The target is the hydrogenase maturation nickel metallochaperone HypA from Acetobacterium.

Target sequence: MGRQFMARCNQCQTEFEVREGGGLDFYLLHCDTCGEEKVIRQEEVLEKIKKQDPAFSFNEKVEAIAGRCHDGHYRIKAKARCPNCQSDDYSAVTDANGEIRMTFYD

Starting binder: QPPPPPISRKMLDAMVEAVKASSASNFKFTFISRRFPRPVIFLGRRIGEILRLRRIYGSKSREAVLDLYSEEDIEEVLRRQ

This is the structural model for those sequences.
């Protein structure tokens, strides 16, 4: 189960769109330094997971399949990061009426 | 015209957690699932909407709320209505 929403960075006030968590047929990873997203379909994981070191946990196998980001490594548990300052300290944006908006997916 | 299918307990729990974690007064949540022919949209206010959503989506709405809150919290909400 995942969610998508507009966030505001608490450090620099930049607004950016965030996804947190994968869905039923895909995994969502973030680079642990710059926050770049990577999506891997479940079908690709099933095909490639047998080539991974059997001593790795499932998450470690998926992360090995995802590979490296330019600035770091894609991780399942890494948060999104602000595109301006790379802080992972953000909050969901509320509009002028105090309304929060989120999309949930499974 | 058939009613929309009920949302899963998992989706309902995720929505309640988002309301609890937020300082927002109002919310608009969209649920997307292969179980639904179209997106399901919930609109509401923080405390009152949790109770209303349970009424909209099933005969056990109140029971699910009690699973998420203490009896003291639920009684206080009901007194203020």
């Amino acid at each position: 189960m995942g969610r998508q929403f507009m966030a505001r960075c608490n450090q620099c006030q930049t607004e950016f769109e965030v996804r947190e968590g994968g869905g039923l047929d895909f995994y969502l990873l973030h680079c642990d330094t710059c926050g770049e997203e990577k999506v891997i379909r479940q079908e690709e994981v099933l095909e490639k997971i047998k080539k991974q070191d059997p001593a790795f946990s499932f998450n470690e196998k998926v992360e090995a399949i995802a590979g490296r980001c330019h600035d770091g490594h894609y991780r399942i548990k890494a948060k999104a990061r602000c595109p301006n300052c790379q802080s992972d300290d953000y909050s969901a944006v509320t509009d002028a009426n105090g309304e929060i908006r989120m999309t949930f997916y499974d | 015209q058939p009613p929309p299918p009920p949302i899963s307990r998992k989706m309902l729990d995720a929505m309640v957690e988002a309301v609890k974690a937020s300082s927002a007064s109002n919310f608009k949540f969209t649920f997307i699932s292969r179980r639904f022919p179209r997106p399901v949209i919930f609109l509401g206010r923080r405390i009152g909407e949790i109770l209303r959503l349970r009424r909209i989506y099933g005969s056990k709405s109140r029971e699910a709320v009690l699973d998420l809150y203490s009896e003291e919290d639920i009684e206080e909400v009901l007194r203020r209505q």

All structures and binding effects here are computed predictions, with no experimental measurement behind them.

## Mutant 1: Phe27→Met

What does Phe27→Met do in the binder's first strand?

Result: It is expected to hurt. Phe27 rests against target Ile100, whereas the mutant has no reliable modelled pose. A rigid ring may cover that hydrophobic side chain better than flexible methionine can.

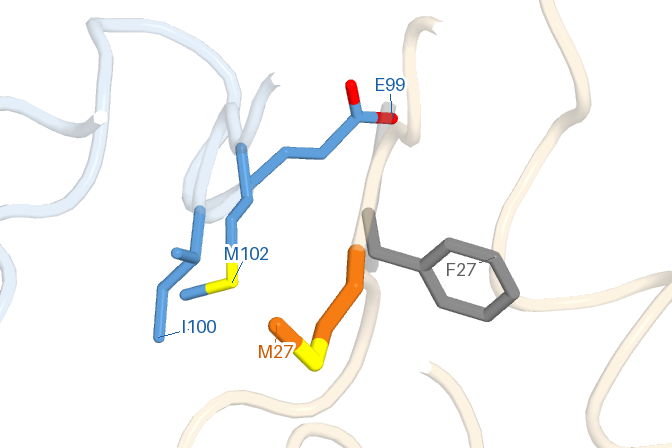
Phe27→Met near target Glu99, Ile100 and Met102, with the old side chain gray, the new one orange and target residues blue. Each close-up shows one of several predicted models, with close polar atoms joined by dashes; the discussion ignores those that don't recur across predictions.

## Mutant 2: Thr30→Trp

How does the same strand take Thr30→Trp?

Result: Predicted binding suffers. Thr30 pairs with target Met102 and Phe104 through backbone hydrogen bonds and touches Thr103. With tryptophan the binder's placement becomes uncertain, perhaps because the large ring suits this strand pairing less well than threonine does.

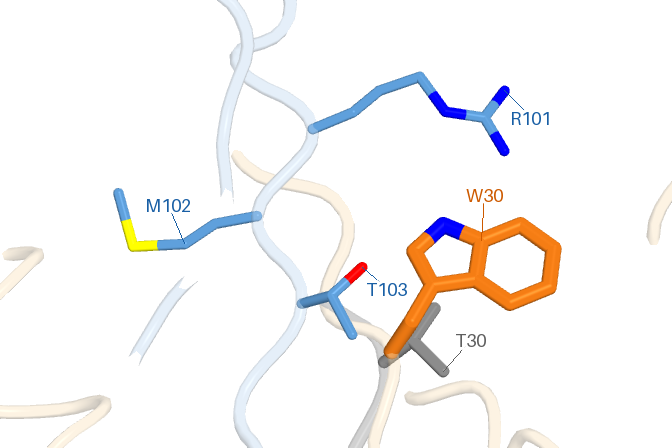
Thr30→Trp beside target Arg101, Met102 and Thr103.

## Mutant 3: Lys28→Met

What if the first strand loses a charge through Lys28→Met?

Result: The substitution is expected to hurt. Lys28 lies against target Glu99 and Arg101, and its backbone bonds to Ile100 and Met102. Methionine removes a positive charge close to Arg101, yet yields no dependable pose, so the contacts leave the loss unexplained.

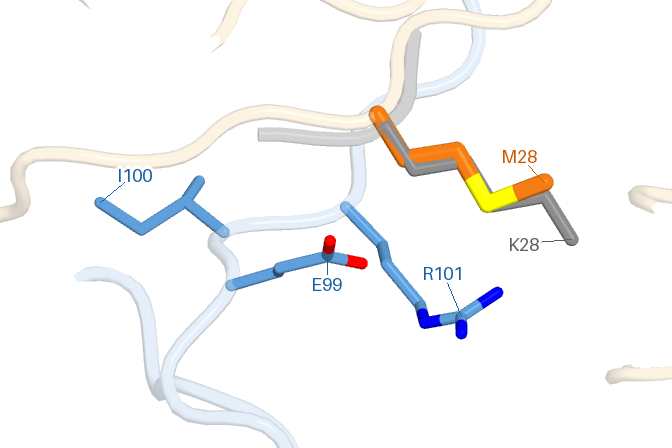
Lys28→Met with target Glu99, Ile100 and Arg101.

## Mutant 4: Ala24→Gly

Does Ala24→Gly matter in the loop before that strand?

Result: Yes, it should hurt, according to the prediction. The methyl group of Ala24 meets target Ile100. Glycine removes it and may loosen the loop, either of which could explain why the complex is no longer modelled with confidence.

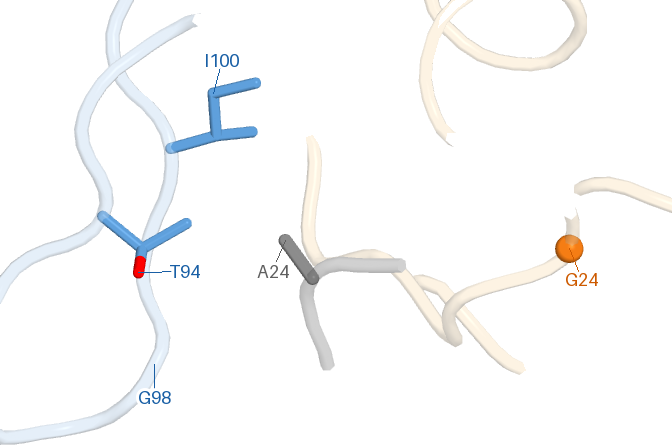
Ala24→Gly, laid onto the earlier design's pose, near target Thr94, Gly98 and Ile100.

## Mutant 5: Arg34→Met

What about Arg34→Met, in the loop after the strand?

Result: This mutant is expected to fare worse than the running best. Arg34 only grazes target Leu24 and Asp106. Such slight contacts do not explain why methionine leaves the pose in doubt.

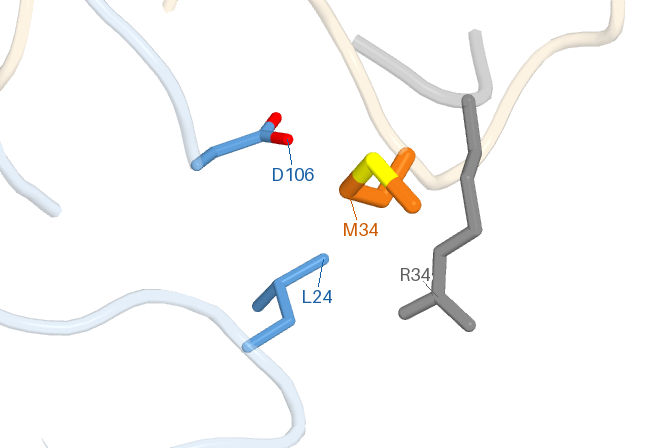
Arg34→Met near target Leu24 and Asp106.

## Mutant 6: Ile32→Ala

What follows from shortening a first-strand side chain with Ile32→Ala?

Result: Expect it to hurt. Ile32 leans on target Thr103 and makes a backbone hydrogen bond with Phe104; the mutant has no trustworthy placement. Alanine offers less surface and favors strands less, which probably weakens this end of the pairing.

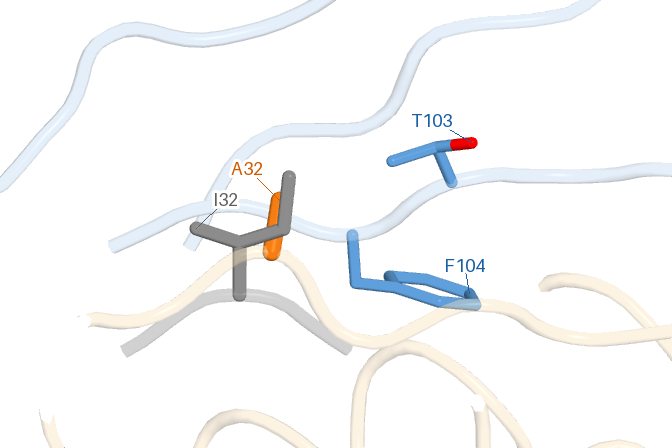
Ile32→Ala alongside target Thr103 and Phe104.

## Mutant 7: Met15→Arg

How does the binder's first helix respond to Met15→Arg?

Result: The change is expected to hurt. Met15 just brushes target Phe104, and with arginine no convincing pose emerges. A charge may be unwelcome near that hydrophobic ring, or may disturb the binder's own packing.

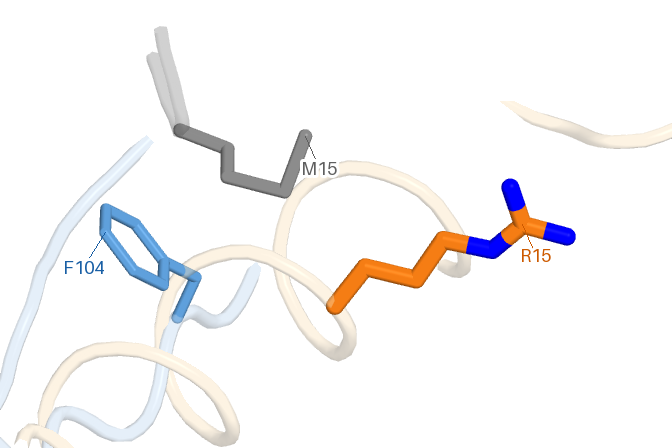
Met15→Arg, laid onto the earlier design's pose, by target Phe104.

## Mutant 8: Ala18→Thr

What does Ala18→Thr bring to the same helix?

Result: It is expected to make little difference. Threonine keeps alanine's contact with target Met102 and adds a hydrogen bond to Arg3, while binder Met11 gains contact with target Tyr105. An exposed hydrogen bond competes with water, which may limit its value. The starting design remains the running best.

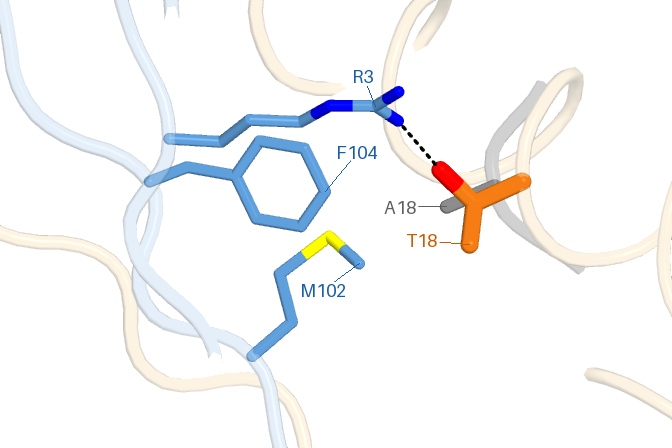
Ala18→Thr among target Arg3, Met102 and Phe104.

## Mutant 9: Thr30→Asn

Back in the first strand, what happens with Thr30→Asn?

Result: It is predicted to hurt. Threonine's backbone bonds to target Met102 and Phe104 give way to an uncertain pose. Asparagine is polar and of similar size, so bulk alone seems unlikely to be the issue at this position.

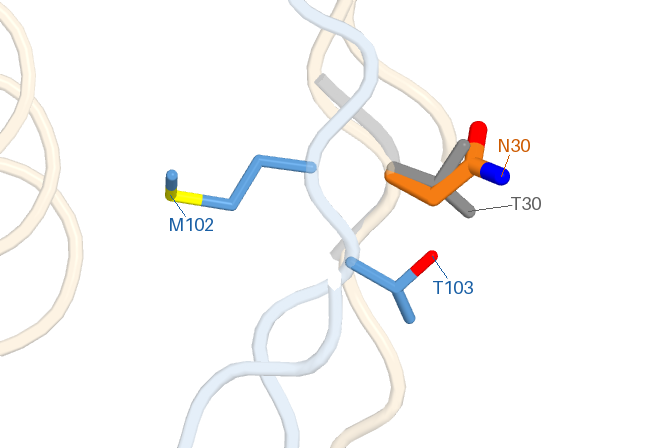
Thr30→Asn next to target Met102 and Thr103.

## Mutant 10: Thr30→Gly

And if Thr30→Gly removes the side chain altogether?

Result: This too is expected to hurt, again without a reliable pose. Glycine has no side chain to offer target Thr103. Tryptophan, asparagine and glycine all lack threonine's branch at the beta carbon, which plausibly helps hold the strand extended for pairing.

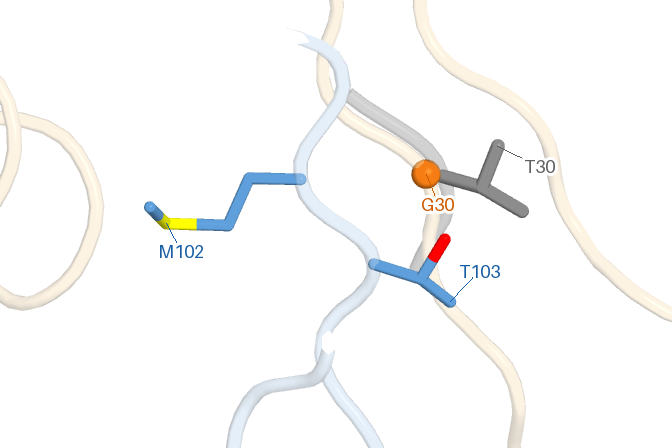
Thr30→Gly opposite target Met102 and Thr103.

## Mutant 11: Phe31→Trp

One position along, what is the effect of Phe31→Trp?

Result: It is expected to help. Phe31 packs against target Phe104, whereas Trp31 hydrogen-bonds to Asp106, and binder Ser33 loses its own bond to that aspartate. Tryptophan's ring NH can donate a hydrogen bond, as phenylalanine's ring cannot, so it may suit a spot between hydrophobic and acidic residues. This mutant becomes the running best.

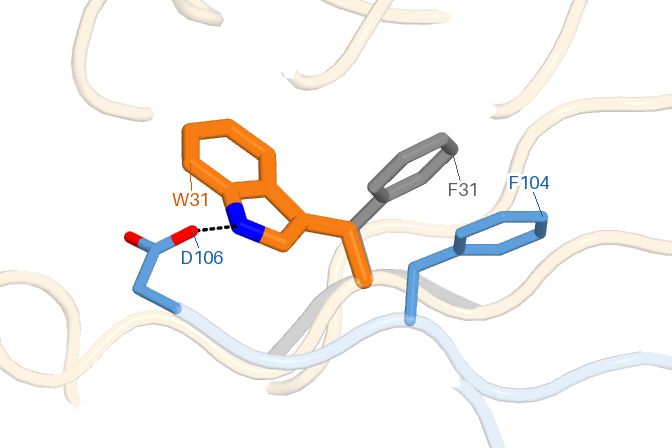
Phe31→Trp with target Phe104 and Asp106.

## Mutant 12: Ile47→Glu

With Trp31 in place, what does Ile47→Glu do in the binder's second strand?

Result: It is expected to help greatly. Neither residue touches the target consistently, so the effect is presumably indirect. Binder Phe27 gains contact with target Ile100, and Ser33 recovers its bond to Asp106. Meanwhile, binder Met11, Ala14 and Met15 lose contact with target Asp106, Met1 and Phe104, respectively.

Glutamate may alter how the binder folds or sits, though these shifts do not explain so large a gain. The running best now carries Trp31 and Glu47.

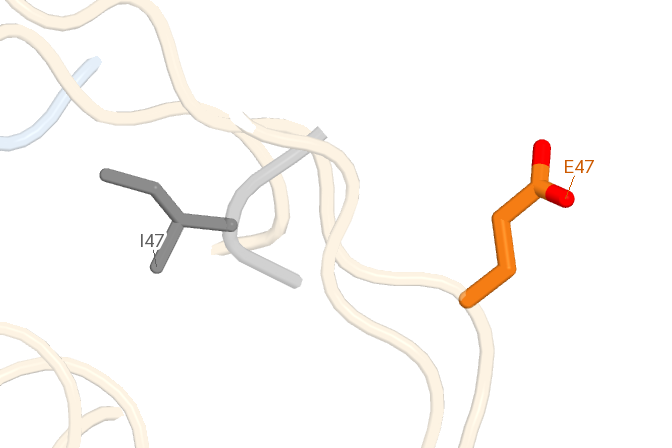
Ile47→Glu, with the old binder laid onto the new pose and no target residue close enough to draw.

## Mutant 13: Lys28→Leu

How does this running best respond to Lys28→Leu in the first strand?

Result: Predicted binding stays about level, and Lys28 is retained. Leucine keeps the packing with target Glu99 and Arg101 and both backbone bonds, without the like charge near Arg101. Binder Met15 gains contact with target Phe104, while binder Thr30 loses its contact with target Thr103. The charge appears dispensable here; methionine was tried in a different background, so the two cannot be compared directly.

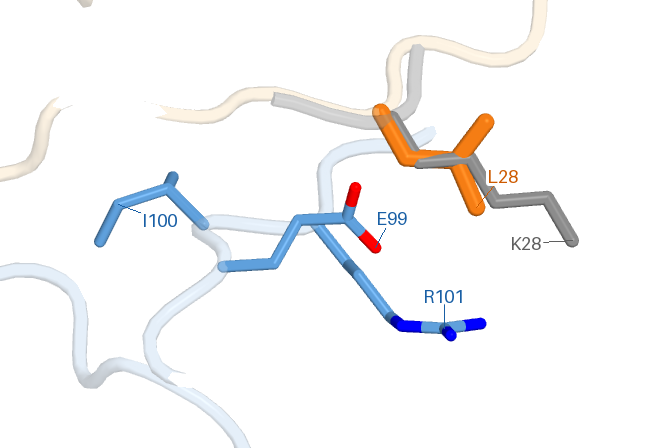
Lys28→Leu beside target Glu99, Ile100 and Arg101.

## Mutant 14: Ala18→Thr

What does the helix substitution Ala18→Thr do alongside Trp31 and Glu47?

Result: It is expected neither to help nor to hurt, so Ala18 stays. Threonine still meets target Met102, this time without bonding to Arg3. Binder Met15 picks up target Phe104, and binder Thr30 lets go of target Thr103. Either small side chain seems adequate.

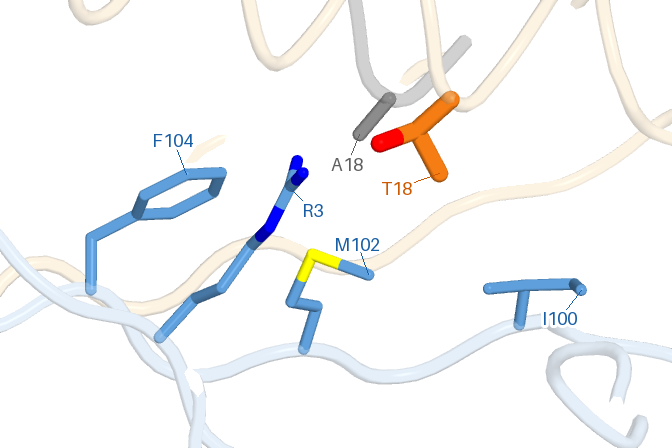
Ala18→Thr near target Arg3, Ile100, Met102 and Phe104.

## Mutant 15: Arg34→Ala

What happens when Arg34→Ala trims the loop after the first strand?

Result: Little change is expected, and the running best stands. Arg34 now forms a salt bridge with target Asp25, while alanine makes no lasting contact. The bridge apparently adds little, which suggests that methionine's earlier loss reflected its own chemistry or the starting background.

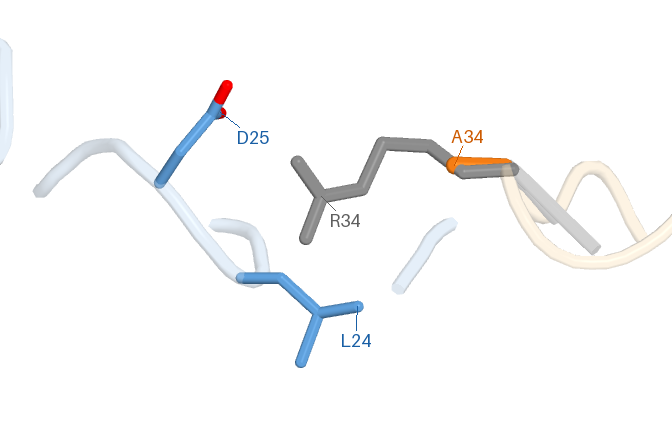
Arg34→Ala by target Leu24 and Asp25.

## Mutant 16: Lys10→Arg

What comes of Lys10→Arg in the first helix?

Result: The predicted effect is neutral, and Lys10 is kept. Both long, positively charged side chains lie against target Met1, probably offering it much the same surface.

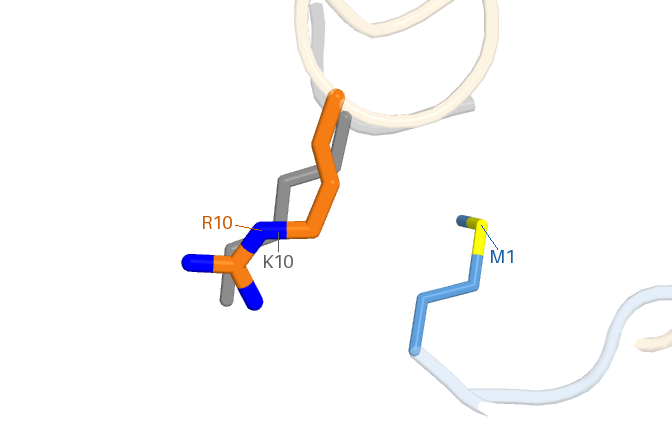
Lys10→Arg against target Met1.

## What the target wants

The best design overall carries Phe31→Trp and Ile47→Glu. It is predicted to bind far better than the start, with a confidently modelled interface.

Final binder: QPPPPPISRKMLDAMVEAVKASSASNFKFTWISRRFPRPVIFLGRREGEILRLRRIYGSKSREAVLDLYSEEDIEEVLRRQ

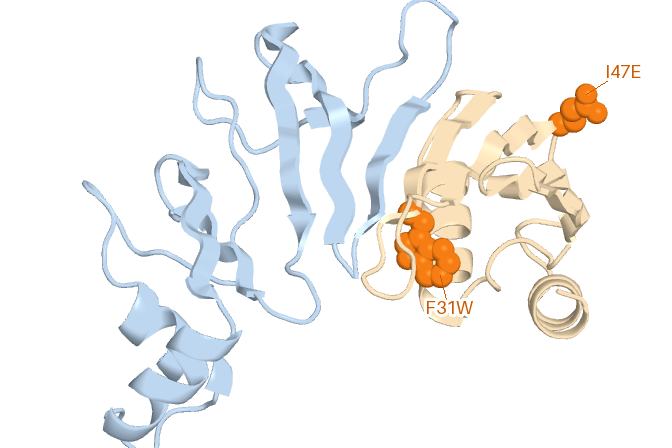
The whole final complex, with the target pale blue, the binder pale orange and the side chains that differ from the start as orange spheres.

The predictions favor a binder strand paired with target residues 100 to 104, through the backbones of binder Asn26, Lys28, Thr30 and Ile32. They favor beta-branched side chains at binder positions 30 and 32, and hydrophobic cover from Ala24 and Phe27 on target Ile100. Binder Phe29 and helix residues Met11, Ala14 and Ala18 also cover the target's Met102 and Phe104 patch. Beside target Asp106, they favor tryptophan at binder position 31, with Ser33 supplying another hydrogen bond. The largest predicted gain comes from glutamate at binder position 47, which has no steady target contact.

In the improved binder, the predictions tolerate Arg10, Thr18, Leu28 or Ala34. Judging from the starting background, they favor avoiding arginine at 15, glycine at 24, methionine at 27, 28 or 34, alanine at 32, and tryptophan, asparagine or glycine at 30.